The target is a NIF system FeS cluster assembly NifU N-terminal domain-containing protein from the Microgenomates group.

Target sequence: MSDLYQAVLLDELKHPQHKQSLPDPDSVARAVNVSCGDDLTVYLKFSSDQTILDIGWQGNGCAIAQVTMSLLSAHIQGKRVKDVMALTQSDLENLIGIKQISLGRVKCLMLGLEAVQRAIQKTKK

Starting minibinder: QQQNEEELAERFANEFFLKALIRFLMRRASPALKQELKKIAAELAKADKDDKKKIMKKLLNIEKKIEKEQQQ

Modelled complex:
């Protein structure tokens, strides 16, 4: 059964969700993890009611960074900006099914959320 | 085996892992099982927390069916 969990995550890594740019995005932001060279760019489009209408992302990163970004992108589509800004490390740990993450992998886990939240903050009204 | 299924349901019955699991199973499923997975995906869109645990168990059942089909 842990084998199924690993298989699902590997499948997500091989077939990432929303891993593309968007045409005419409302906001673009980049987050980098200089320690390991992880680099993610997030593209957001917003609806008039302050929800995430569309999301895209590109970049390179460790498996945790990419899997988390993939799952996060699918999670936040259609969500309110306010709720996305409230996401925490614990929420991301639950998202990918990790109970205890090493200090070195926390940056990988959080990289995509940092990029998303930065993109939201750029369009702050 | 039942303990493992309940543990998986307790730990991983969240919307996002369930969506990823459905995507994983959809790639491997026969056409008949794909139809079952589509119905479950529609259920997930409306699911509360308790519904998500039930959905996880349904998906584990489908995973077992896929493995059985692939062993033939």
């Amino acid at each position: 059964m842990s084998d199924l969990y690993q298989a699902v995550l590997l499948d997500e890594l091989k077939h990432p969700q929303h891993k593309q740019s968007l045409p005419d995005p409302d906001s673009v932001a980049r987050a980098v993890n200089v320690s390991c060279g992880d680099d993610l760019t997030v593209y957001l489009k917003f609806s008039s009611d302050q929800t995430i209408l569309d999301i895209g992302w590109q970049g390179n990163g460790c498996a945790i960074a990419q899997v988390t970004m993939s799952l996060l992108s699918a999670h936040i589509q259609g969500k309110r900006v306010k709720d996305v800004m409230a996401l925490t490390q614990s929420d991301l740990e639950n998202l990918i099914g990790i109970k205890q993450i090493s200090l070195g992998r926390v940056k990988c886990l959080m990289l995509g959320l940092e990029a998303v939240q930065r993109a939201i903050q750029k369009t702050k009204k | 085996q039942q303990q493992n299924e309940e543990e998986l349901a307790e730990r991983f019955a969240n919307e996002f892992f369930l969506k990823a699991l459905i995507r994983f199973l959809m790639r491997r499923a026969s056409p008949a099982l794909k139809q079952e997975l589509k119905k479950i995906a529609a259920e997930l869109a409306k699911a509360d927390k308790d519904d998500k645990k039930k959905i996880m168990k349904k998906l584990l059942n489908i995973e077992k069916k896929i493995e059985k089909e692939q062993q033939q």

All structures and binding effects here are model predictions, and experiments might show something different.

The first step applied F12Y/F16K to the starting binder, the initial reference. F12, in helix 1, lay against the target's Y5 and G97, and F16, in helix 2, against its H75 and L95. The double mutant was predicted to bind more weakly and was set aside. Y12 touched only Y5, while K16 kept both partners. Either the new hydroxyl or the new charge could have been responsible.

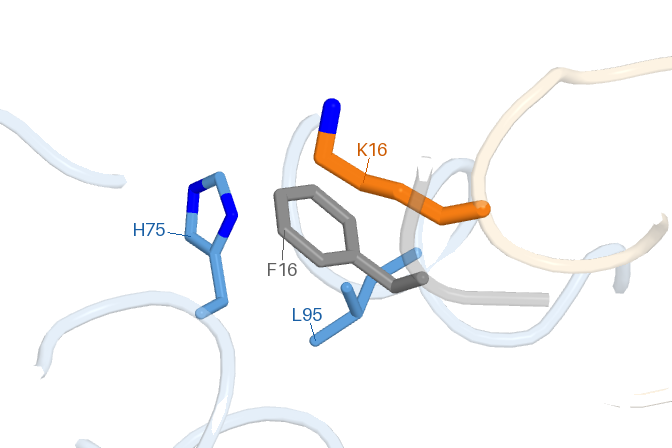
F16K beside target H75 and L95, with the old side chain in gray, the new one in orange and target residues in blue. Here and below, any dashes link polar atoms that lie close in one sampled model; the text counts only contacts that most of the models share.

R23N changed a helix 2 arginine that formed a salt bridge with the target's E12, hydrogen-bonded to the H15 backbone and rested on Q17. The calculation disfavored it. N23 only grazed target D11 and Q17, probably because a short, neutral amide could replace neither the reach nor the charge of arginine.

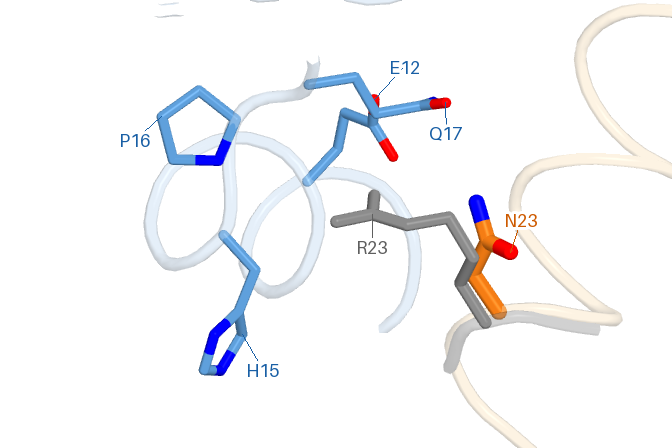
R23N with target E12, H15, P16 and Q17.

Next came F17L, in helix 2, where the phenylalanine sat against target Y5 and V8. This mutation was computed to be favorable, and the design became the reference. L17 contacted Y5 and I96, while the binder's R11 gained contact with Y5, and its F12 and L21 with V8. Removing the rigid ring may have let the neighboring side chains settle against the target helix.

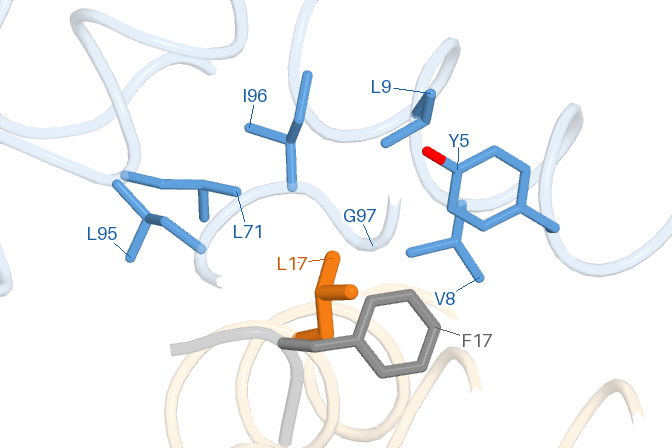
F17L among target Y5, V8, L9, L95 and I96.

F12Y was then tested alone, with F12 now touching target Y5 and V8. The result was expected to be a much weaker binder. Y12 kept Y5 but lost V8, suggesting that the added hydroxyl, which is costly to bury without a partner, displaced the ring from a nonpolar site.

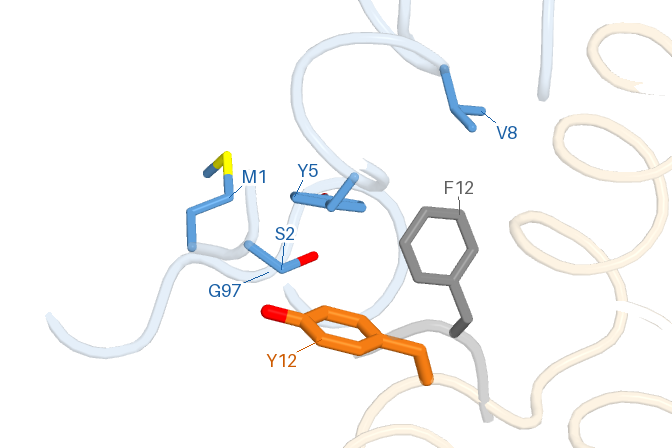
F12Y near target M1, Y5, V8 and G97.

The following step, F16H/F24Y, altered two rings in helix 2. F16 contacted the target's H75 and L95, and F24 lay across its L4, A7, V8 and D11. The pair was predicted to bind more tightly and was carried forward. Both new residues kept those contacts, and H16 added a hydrogen bond to H75. That bond may have helped, but the gain could not be assigned to either mutation alone.

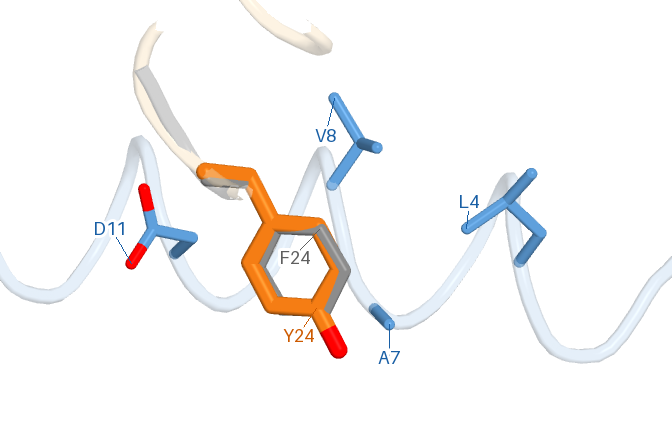
F24Y against target L4, A7, V8 and D11.

In F12R/Y24F, the binder's F12 started out against target Y5 and V8, and its Y24 against L4, A7, V8 and D11. The calculation strongly disfavored the combination. F24 had the same partners as the tyrosine, whereas R12 kept Y5, lost V8 and hydrogen-bonded to the G97 backbone. The loss of V8 echoed F12Y and made position 12 the likelier cause, although the missing hydroxyl at 24 may also have mattered.

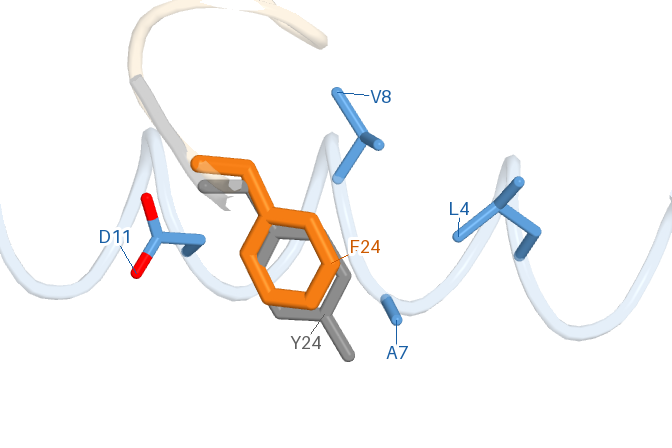
Y24F with target L4, A7, V8 and D11.

Y24I replaced the ring spanning target L4, A7, V8 and D11 with a branched aliphatic side chain. Predicted binding became much weaker. I24 did not reach L4, the binder's R23 lost its contacts with H15 and Q17, and its R27 lost H15. A broad ring apparently both covered the target helix and helped hold the nearby arginines in place.

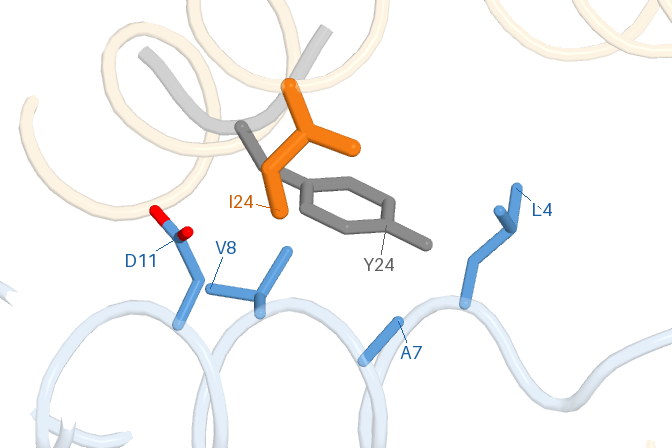
Y24I facing target L4, A7, V8 and D11.

L17M returned to a leucine that, in the current reference, touched only the target's I96. The mutant was expected to be a stronger binder and took over as the reference. M17 reached Y5 and L9 as well as I96, and the binder's L8 gained contact with target L4. Long, unbranched and flexible, methionine probably followed this hydrophobic recess better than leucine or phenylalanine had.

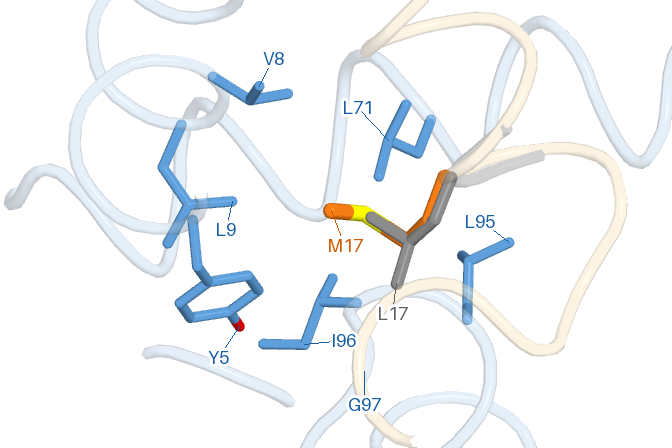
L17M among target Y5, V8, L9, L95 and I96.

E63N removed a charge from helix 4, where the glutamate only brushed target L4. Predicted binding was essentially unchanged, so the reference stayed. N63 was just as distant a partner for L4, consistent with a position at the rim of the interface.

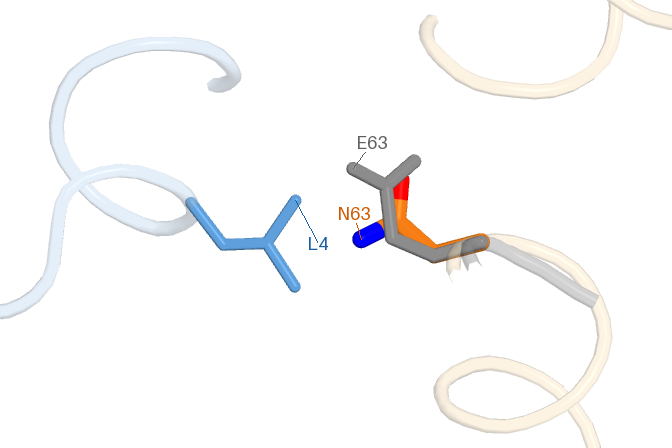
E63N near target L4.

M17F put the original ring in place of the methionine that contacted target Y5, L9 and I96. It was computed to be highly unfavorable. F17 touched Y5 and V8 instead of L9 and I96, and the binder's F12 lost V8. The two rings may have competed for the same surface, in agreement with the earlier F17L result.

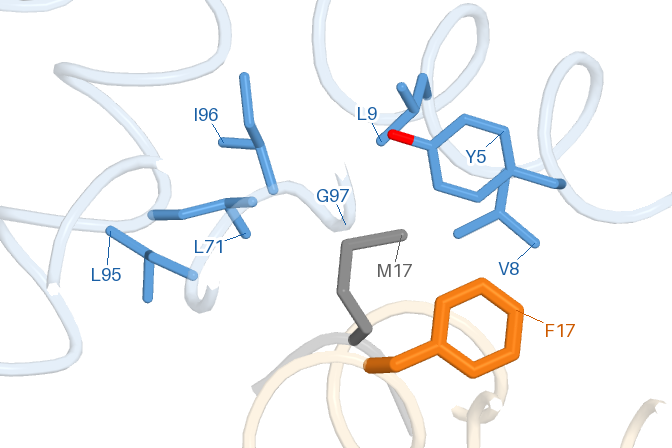
M17F with target Y5, V8, L9, L95 and I96.

E7F/E63D changed two glutamates, one in helix 1 that skimmed target M1 and one in helix 4 that skimmed L4. The calculation was indifferent to the pair, which was not kept. F7 rested on S2, D63 remained marginal, and the binder's R11 picked up target I98. These added contacts were perhaps too exposed to be worth much.

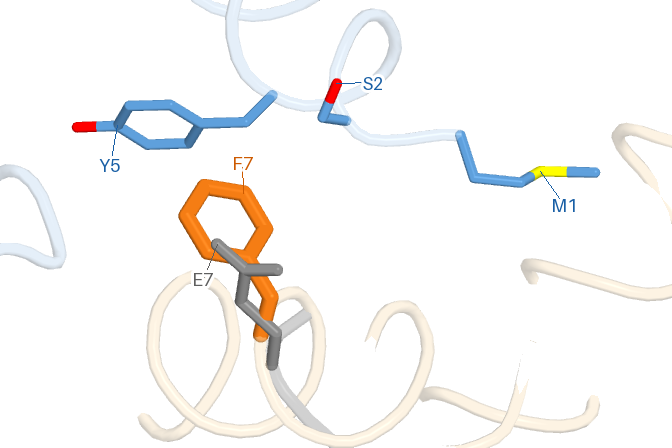
E7F beside target M1, S2 and Y5.

With L21Q, an amide replaced the helix 2 leucine lying on target L4 and V8. This design was predicted to bind far more weakly. Q21 retained only V8, and the binder's F12 gaining L4 did not compensate. A polar group likely paid a price for shedding water against such a hydrophobic patch.

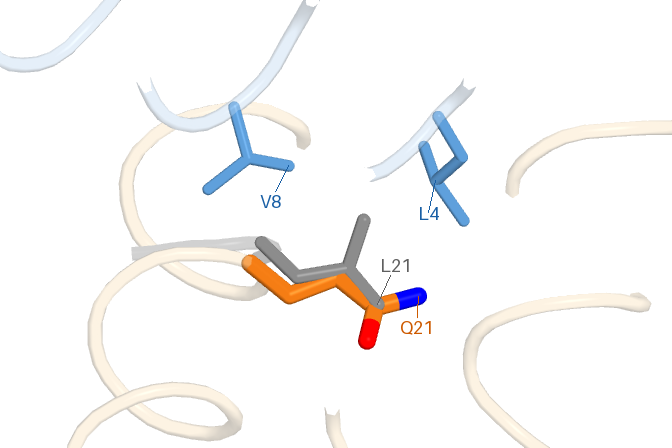
L21Q against target L4 and V8.

E63Q neutralized the glutamate at the fringe of target L4 while preserving its length. It was neither favored nor disfavored by the calculation, and E63 was retained. Q63 also scarcely met L4, so charge and length both seemed unimportant among the polar residues tried here.

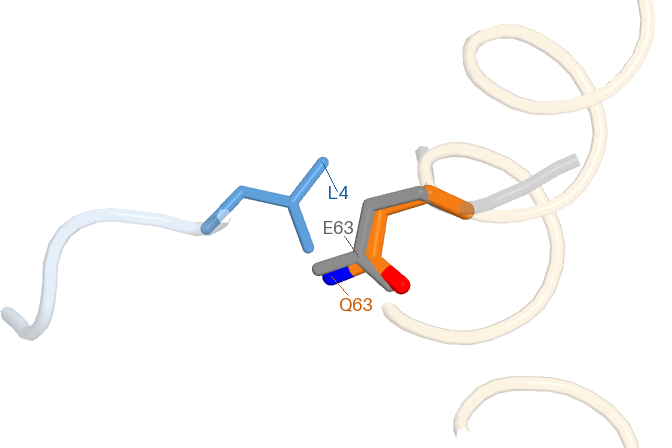
E63Q next to target L4.

A20Y enlarged a helix 2 alanine that lightly touched target V8, E12 and L71. The mutation was strongly disfavored by the calculation. Y20 contacted L71 and hydrogen-bonded to the L95 backbone, while the binder's N14 and H16 gained N94 and its M17 gained G97. However, H16 lost H75 entirely, and L8 lost target L4. The ring probably wedged the binder out of its former fit, at a cost the new contacts did not repay.

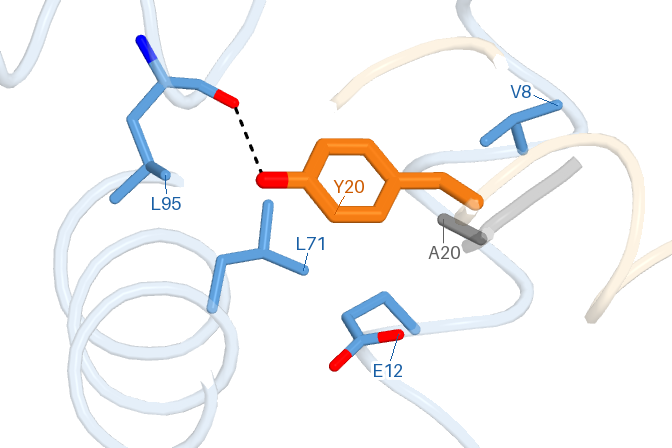
A20Y among target V8, E12, L71 and L95.

R23K exchanged one positive side chain for another, where the arginine paired with target E12 and leaned on Q17. The mutant was expected to bind about equally well, and the reference was left alone. K23 kept the salt bridge and traded Q17 for a hydrogen bond to the H15 backbone, while the binder's H16 gained A74. Together with R23N, this suggested that a long, positive side chain mattered more than arginine itself.

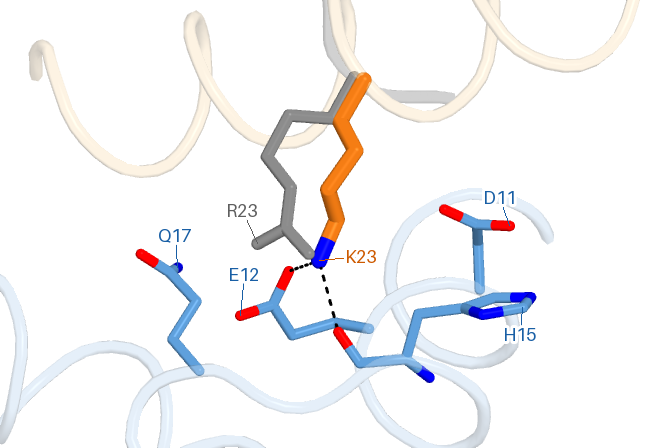
R23K with target D11, E12, H15 and Q17.

A20R/L21T changed adjacent binder residues: A20, in slight contact with target V8, E12 and L71, and L21, seated on L4 and V8. The pair was computed to be very unfavorable. R20 nevertheless formed salt bridges with D11 and E12 and a hydrogen bond to the H15 backbone. T21 kept both partners, though the binder's L8 lost L4. The contacts explained little of this outcome. Crowding at 20 and polarity at 21 were both plausible causes, given A20Y and L21Q.

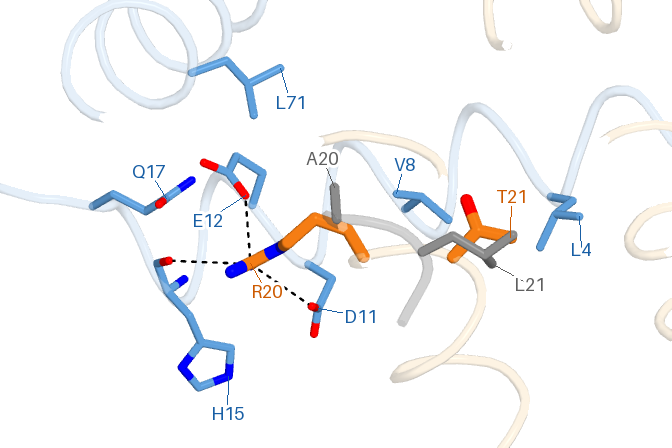
A20R/L21T near target L4, V8, D11, E12 and H15.

The best design overall carried F16H/F17M/F24Y. It was predicted to bind much more tightly than the start, with a confidently modelled interface.

Final sequence: QQQNEEELAERFANEHMLKALIRYLMRRASPALKQELKKIAAELAKADKDDKKKIMKKLLNIEKKIEKEQQQ

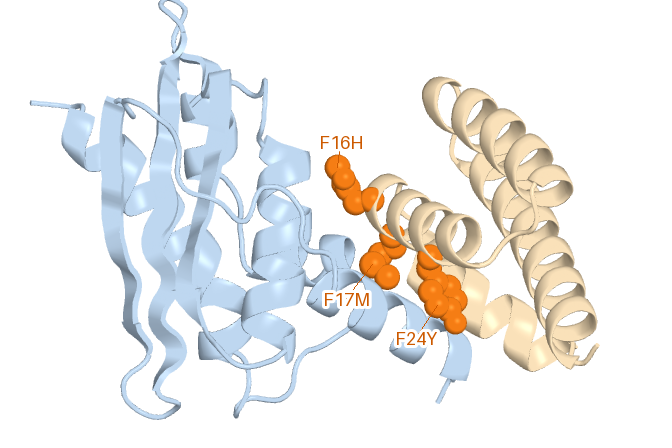
The final complex, with the target in pale blue, the binder in pale orange and the side chains that differ from the start as orange spheres.

For this target, the predictions favored a hydrophobic center supplied by helices 1 and 2 of the binder: phenylalanine at 12 on the target's Y5 and V8, flexible methionine at 17 reaching Y5, L9 and I96, and leucine at 21 over L4 and V8. Position 24 was best served by an aromatic ring across target L4, A7, V8 and D11. Tyrosine there was favored together with histidine at 16, which hydrogen-bonded to target H75.

Beside this center, the predictions favored a long, positive side chain at binder position 23, either arginine or lysine, to pair with target E12. The binder's R27 paired with D11, though it was never varied. Positions 7 and 63 appeared tolerant of the changes tried. The calculation argued against polar groups at 12 and 21, phenylalanine at 17, isoleucine at 24, a short neutral residue at 23, and bulk in place of alanine at 20, even when that bulk brought new hydrogen bonds.